User: The target is the death domain of chicken tumor necrosis factor receptor superfamily member 16.

Target sequence: QEEVEKLLSSSAEETWRQLAGELGYKEDLIDCFTREESPARALLADWSAKETATLDALLVALRKIQRGDIAESLYSES

Starting nanobody, numbered sequentially: QGQLVESGGGLVQPGGSLRLSCADAGSSFSSFALAWYRQAPGKERELVARIYIGGSTDYADFVKGRFTISRDNAKSTLYLQMNSLKPEDTAMYYCARFDFEGFKFRTYWGQGTRVTVSA

Computed backbone of the complex, before any changes:
Amino acid sequence: QEEVEKLLSSSAEETWRQLAGELGYKEDLIDCFTREESPARALLADWSAKETATLDALLVALRKIQRGDIAESLYSES
Amino acid sequence: QGQLVESGGGLVQPGGSLRLSCADAGSSFSSFALAWYRQAPGKERELVARIYIGGSTDYADFVKGRFTISRDNAKSTLYLQMNSLKPEDTAMYYCARFDFEGFKFRTYWGQGTRVTVSA
Repeated sequence: QEEVEKLLSSSAEETWRQLAGELGYKEDLIDCFTREESPARALLADWSAKETATLDALLVALRKIQRGDIAESLYSES
Repeated sequence: QGQLVESGGGLVQPGGSLRLSCADAGSSFSSFALAWYRQAPGKERELVARIYIGGSTDYADFVKGRFTISRDNAKSTLYLQMNSLKPEDTAMYYCARFDFEGFKFRTYWGQGTRVTVSA
């Protein structure tokens, strides 16, 4: 259940930050998430309010930032 | 996961104003995107306005210019200032909190507050 948050948060390259950029967040908004205890959770929670937010859209975005490994992990965990 | 409790609804004349409130009795209010939705009798629930963690806002086309969504994180309260009210604004108004947990998008709803706009 927490796997997405862990994978996005544990990256040395701050994968959640790369994901935020791919999802259309600008630097000032991304900085708001860095103040949260879990930036990855905050990003995903905020993004989920958008009408375009679907699991498929999340998987596509992860592949675009070269993190298809995370996308595959999420897909196979059902 | 907190409960969402709306208030501020009532009967108002066309052209009047109301301010709706939504209190979050539970968890980290500031860490969620929030929205107001409404549902008129016999219609589907529809978006009114959204406010994101960073403070940006979206409004439905029918609302632009008349309503203002805002949040007060210190009071864990979401607001909708409704001006220039019209009879077609008559509906139950619901606040919503958005989260993503596991592989599911989750929306938490309040019980609603009724707004009636009539002469």

Every structure and outcome here comes from prediction rather than measurement.

Is there any binding penalty from the nanobody replacements I53V, G54S and G102D?

Expert: Yes, a penalty is predicted. In the parent sequence, CDR2's I53 rests against target F33, A42 and D46, while both glycines only graze the target. The candidate has no reliable pose, so the loss cannot be traced to one replacement.

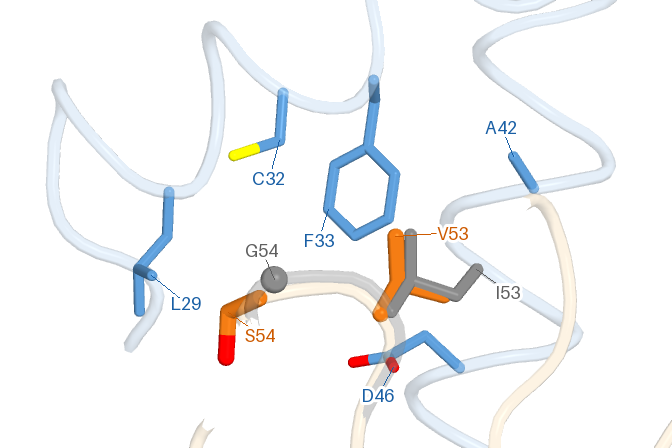
I53V and G54S near target L29, C32, F33 and D46, with old side chains gray, new ones orange and target residues blue. Here and below, any dashes link polar atoms that lie close in one sampled model; the description keeps to bonds found in a majority of the models.

User: Should Y52G, G54D and G102D go into the affinity-maturation round?

Expert: No; they seem to undermine predicted binding severely. Y52 in CDR2 lies against target D46, A49 and K50. Removing its ring while adding negative charges may be costly, but no dependable pose emerges to check this.

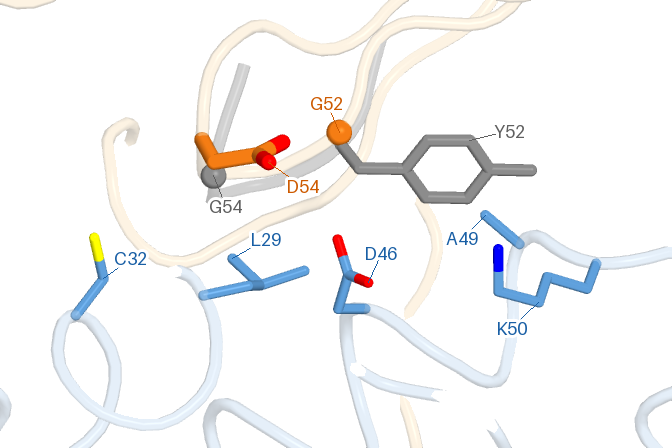
Y52G and G54D beside target L29, C32, D46, A49 and K50.

User: Is this binder improved by F98L?

Expert: It appears not; modelled binding worsens sharply. CDR3's F98 covers target S48 and A49. The candidate cannot be placed confidently, perhaps because leucine lacks the flat face that fits this helix.

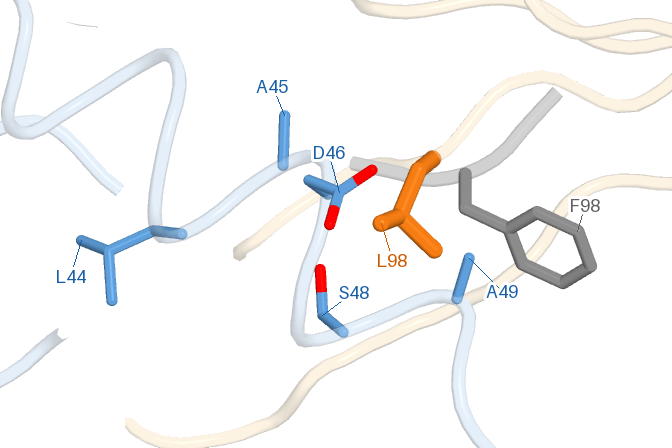
F98L with target L44, A45, D46, S48 and A49.

User: What's R50Y likely to do to binding?

Expert: Likely diminish it greatly, the prediction says. R50 in CDR2 forms a salt bridge with target E51 and a hydrogen bond to the A49 backbone. Uncharged tyrosine cannot make that bridge, which may contribute, though its own pose is uncertain.

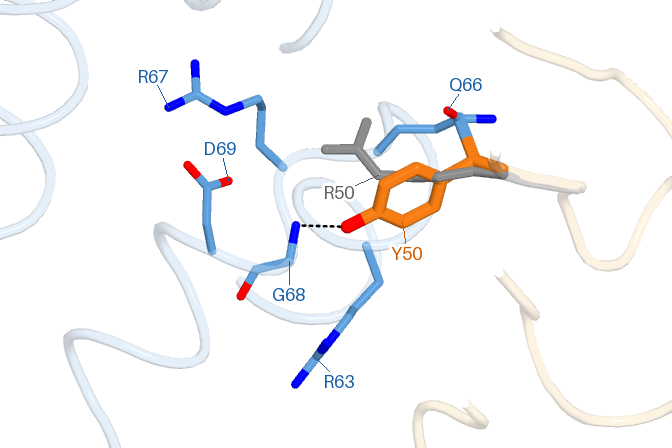
R50Y, with the old binder laid onto the new pose, near target R63, Q66, R67 and D69.

User: Describe how the candidate with S31G, E101V and F105P binds compared with the parent sequence.

Expert: It is predicted to bind more tightly, and becomes the parent sequence. In CDR1, G31 keeps the backbone hydrogen bond to target R41 but loses serine's bond to E36. In CDR3, position 101 has no stable contact either way, and P105 retains target S48 and A53 while releasing W47, T54 and L55. Binder F100 picks up W47, while binder D99 loses its salt bridge to R41. These changes are mostly losses and do not explain the gain, and no single replacement can take credit.

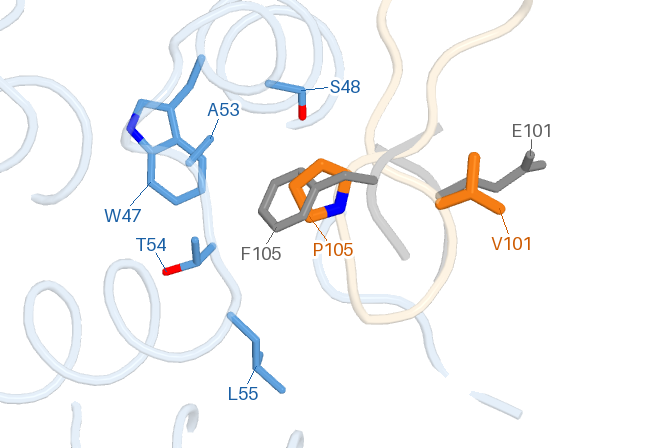
F105P and E101V with target W47, S48, A53, T54 and L55.

User: Any binding penalty from F100I?

Expert: Yes, a computed penalty. F100 in CDR3 reaches a hydrophobic cluster of target V4, L44, W47 and L58. Isoleucine meets R41, L44 and A45 instead, and the nanobody shifts, suggesting that the shorter side chain cannot span the cluster.

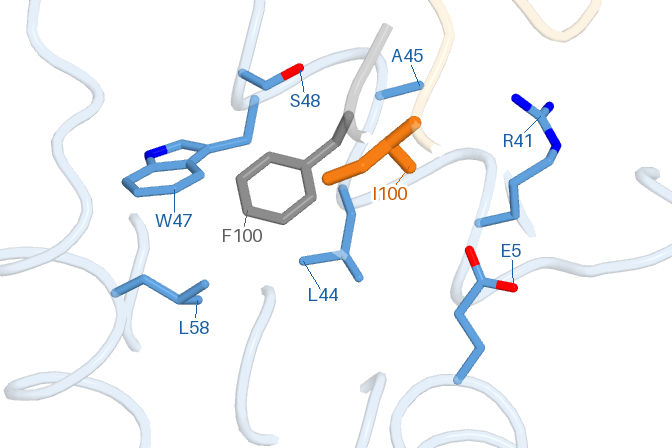
F100I among target R41, L44, A45, W47 and L58.

User: Should I53L go into the affinity-maturation round?

Expert: It is optional; predicted binding seems unaffected. Leucine keeps target F33 and the backbone hydrogen bond to D46, trading A42 for C32 and E36. A similar hydrophobic residue apparently serves equally well, and the parent sequence keeps I53.

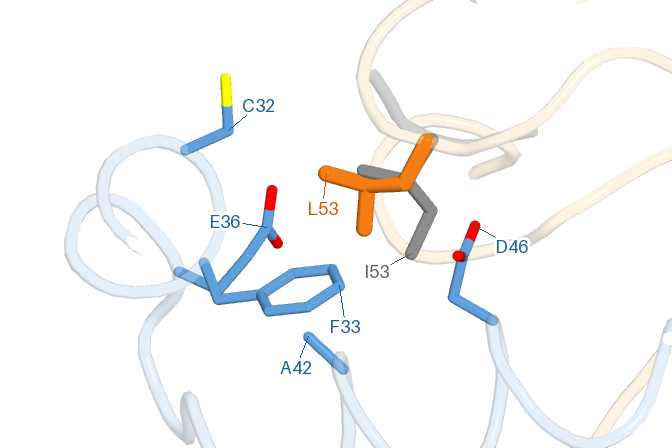
I53L beside target C32, F33, E36, A42 and D46.

User: Is this binder improved by G54W?

Expert: It appears so in the prediction, and W54 is carried forward. Glycine only brushes target L29 and C32, whereas tryptophan lies across L29, C32, F33, R35 and E36. Its broad ring probably covers helix surface that was left unused, outweighing binder I53's lost contact with F33.

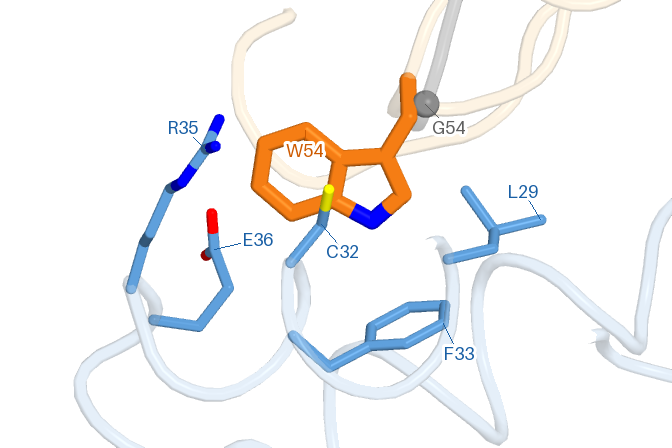
G54W with target L29, C32, F33, R35 and E36.

User: What are F100Q, V101Q and F103L likely to do to binding?

Expert: They are expected to diminish it greatly. In the parent sequence, F100 meets target L44, W47 and L58, V101 touches target Q1, and F103 meets target L74 and E77. Polar glutamine plausibly suits F100's hydrophobic site poorly, but the replacements come together and yield no trustworthy pose.

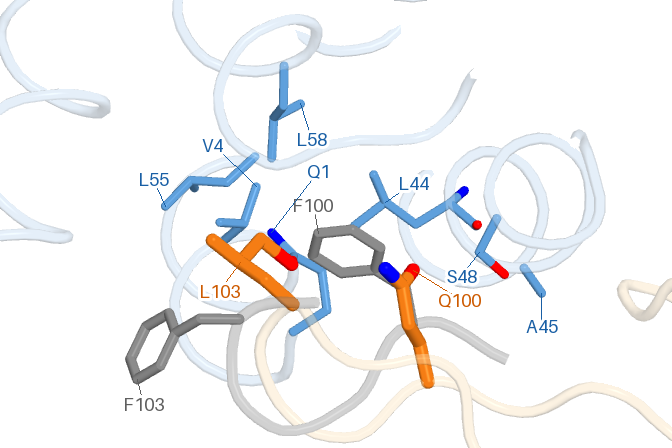
F103L and F100Q near target Q1, V4, L44, L55 and L58.

User: Describe how the P105M candidate binds compared with the parent sequence.

Expert: It is modelled to bind about as well, so P105 stays. Methionine keeps target S48, A53 and T54 and adds W47, but binder F100 loses W47. The exchange may simply cancel out.

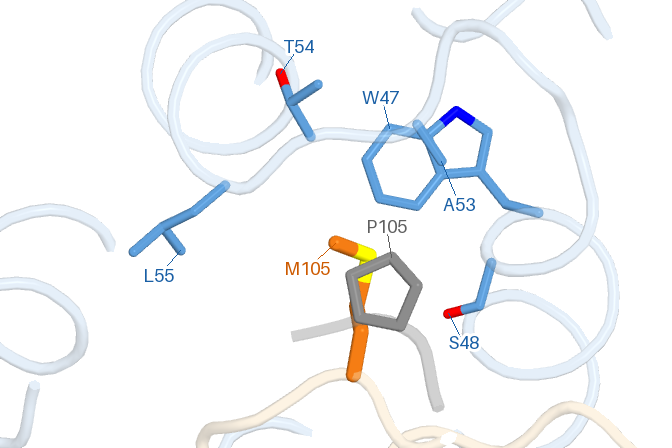
P105M beside target W47, S48, A53, T54 and L55.

User: Any binding penalty from Y52Q, W54M and V101Q?

Expert: Yes, a large predicted one. The candidate removes both the tyrosine over target D46, A49 and K50 and the tryptophan over the L29 helix. Flexible side chains may substitute poorly for these rings, though without a settled pose the cause stays open.

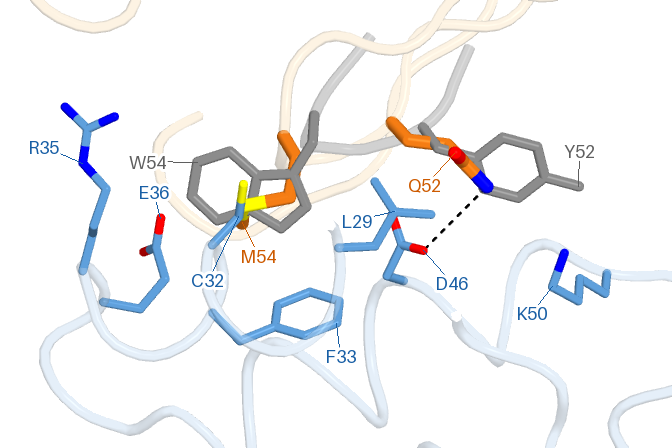
W54M and Y52Q near target L29, F33, E36, D46 and K50.

User: Should G102T go into the affinity-maturation round?

Expert: Yes; it seems to boost computed binding slightly, and joins the parent sequence. Both glycine and threonine merely skim target Q1, so contacts do not explain the gain. Threonine might stiffen CDR3.

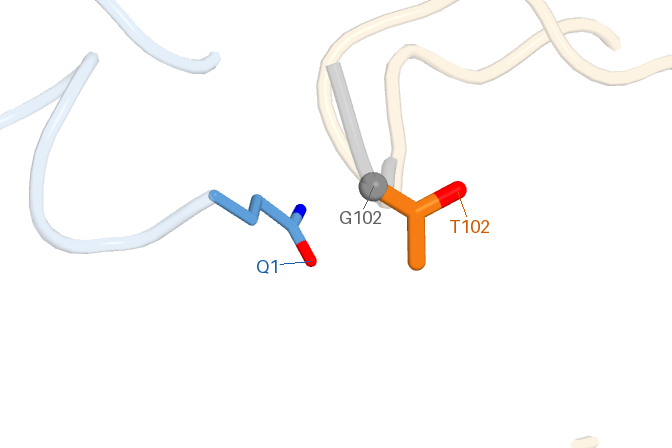
G102T beside target Q1.

User: Is this binder improved by Y52F, T102D and P105F?

Expert: It appears not; predicted binding worsens. F52 keeps tyrosine's partners, D102 makes no lasting contact, and F105 gains target W47 and L55 while losing A53. Elsewhere, binder R50 loses target A49 and its E51 salt bridge, and binder F98 leaves S48. Those losses may matter, but no replacement is tested alone here.

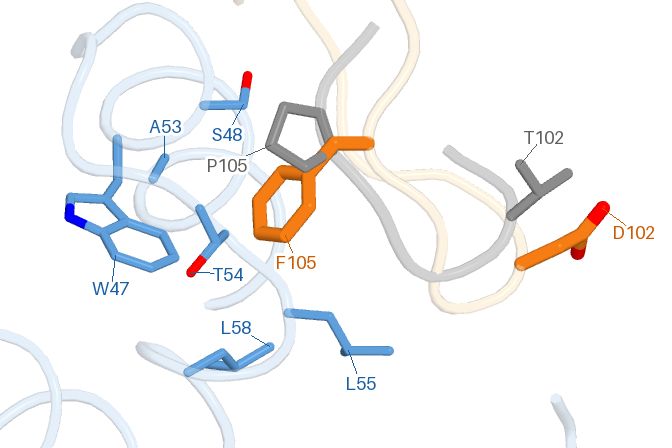
P105F and T102D with target W47, S48, A53, T54 and L55.

User: What's F100L likely to do to binding?

Expert: It is expected to diminish it greatly. Leucine retains target L44 and adds S48, but gives up W47, L58 and the backbone hydrogen bond to Q1. Binder R50's salt bridge also disappears. Hydrophobicity alone seems insufficient at position 100.

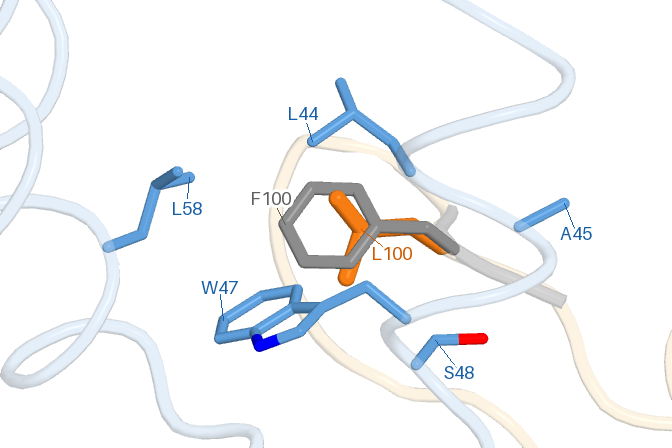
F100L among target L44, A45, W47, S48 and L58.

User: Describe how the I53R candidate binds compared with the parent sequence.

Expert: It is predicted to bind far more weakly. I53 sits against target A42 and D46. Arginine could in principle pair with D46, yet no convincing pose forms, perhaps because a long, charged side chain does not fit there.

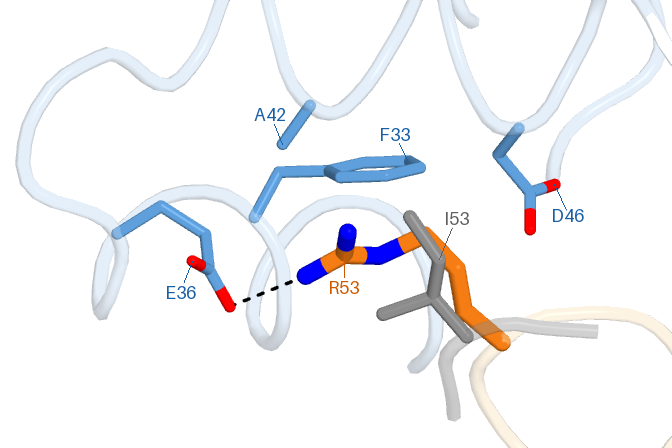
I53R near target F33, E36, A42 and D46.

User: Any binding penalty from F100T?

Expert: Yes, a heavy computed penalty. Threonine preserves target L44 and the backbone hydrogen bond to Q1, but misses W47 and L58, and binder R50 loses its salt bridge. That points to the ring's reach mattering more than the backbone bond.

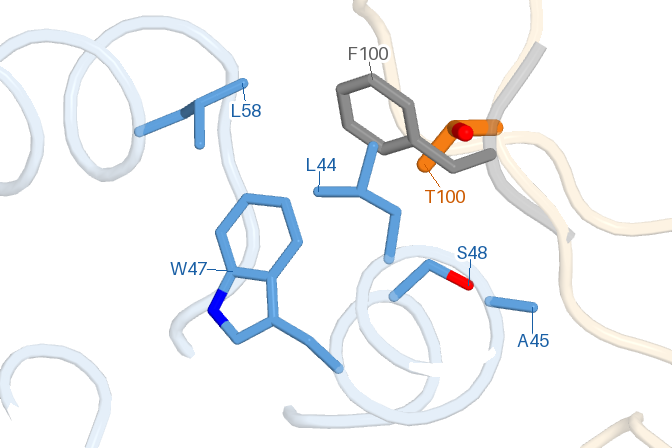
F100T among target L44, A45, W47, S48 and L58.

User: Should F29L, Y52P and I53V go into the affinity-maturation round?

Expert: They are optional; modelled binding seems unaffected, and the parent sequence stays. Position 29 in CDR1 has no consistent contact either way. P52 gives up most of tyrosine's packing, while V53 touches target F33 and keeps the backbone bond to D46. Binder R50 loses A49 and E51, but W54 gains hydrogen bonds to target E36 and the C32 backbone, which may compensate.

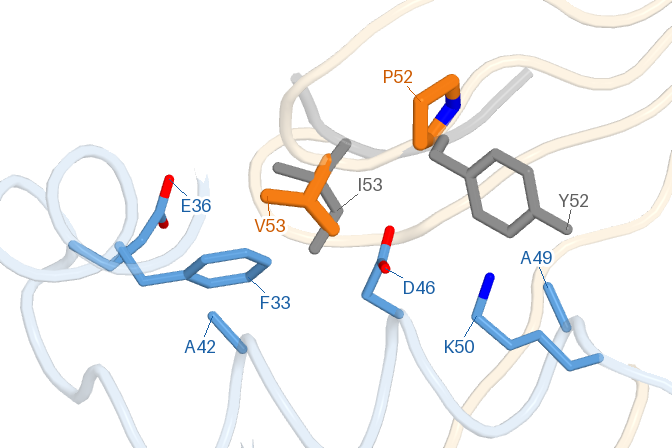
I53V and Y52P near target F33, E36, D46, A49 and K50.

User: Is this binder improved by F100I, now that it carries W54 and T102?

Expert: It appears not; predicted binding worsens greatly. Isoleucine holds only target L44, losing W47, L58 and the Q1 hydrogen bond, and binder R50 parts from E51. The newer replacements apparently cannot make up for the missing ring.

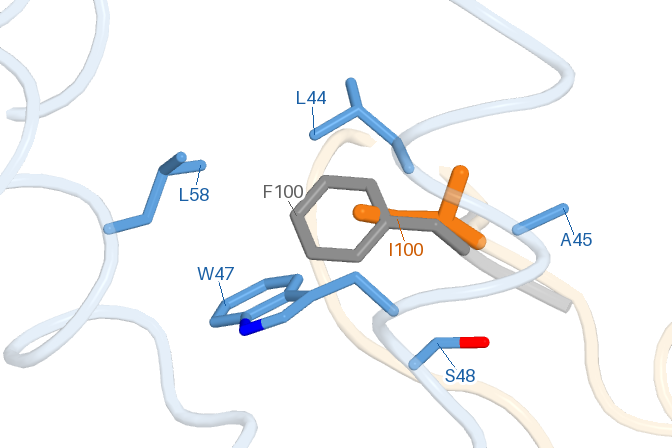
F100I with target L44, A45, W47, S48 and L58.

User: What are I53N, W54I and F103I likely to do to binding?

Expert: The prediction is a steep decline. Position 53 turns polar, W54 loses its ring over the target's L29 helix, and F103 loses its ring against target V4 and L74. Any of these could contribute, and the candidate's placement is too uncertain to say which.

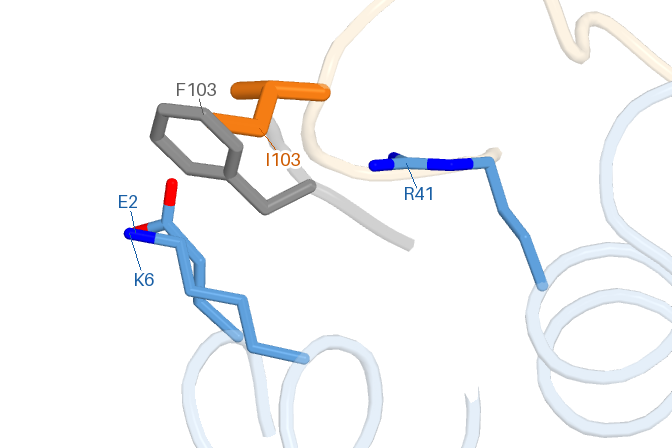
F103I, with the old binder laid onto the new pose, near target E2, K6 and R41.

User: Which design is best overall, and what does this target want from a binder?

Expert: The best carries S31G, G54W, E101V, G102T and F105P. It is predicted to bind far better than the start, with moderate confidence in its interface.

Final sequence: QGQLVESGGGLVQPGGSLRLSCADAGSSFSGFALAWYRQAPGKERELVARIYIWGSTDYADFVKGRFTISRDNAKSTLYLQMNSLKPEDTAMYYCARFDFVTFKPRTYWGQGTRVTVSA

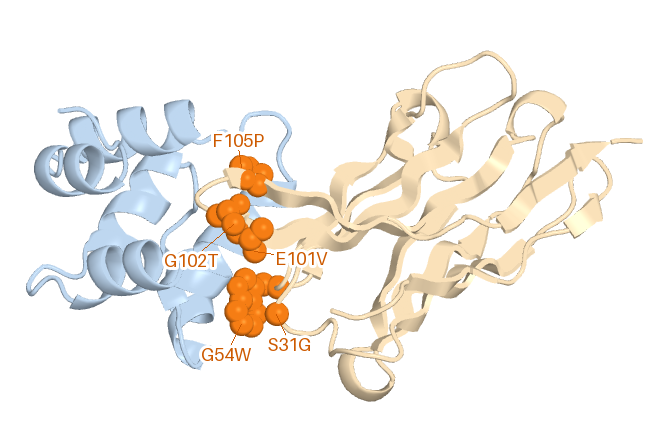
The whole final complex, with the target pale blue, the binder pale orange and side chains that differ from the start as orange spheres.

The predictions favor aromatic rings on the target's helices: binder F100 against L44, W47 and L58, binder F98 over S48 and A49, and binder W54 across the patch from L29 to E36. F103 adds contact with target V4 and L74, though it is never changed alone.

In CDR2, they favor isoleucine or leucine at 53, with its backbone bonded to target D46. R50, paired with target E51, and Y52 are worth keeping, although one candidate loses most of their contacts without a predicted cost. In CDR3, position 105 accepts proline or methionine, and threonine has a slight edge over glycine at 102.

They disfavor leucine, isoleucine or threonine at 100, leucine at 98, tyrosine at 50 and arginine at 53. Every candidate with D102 also fares worse, but always alongside other replacements.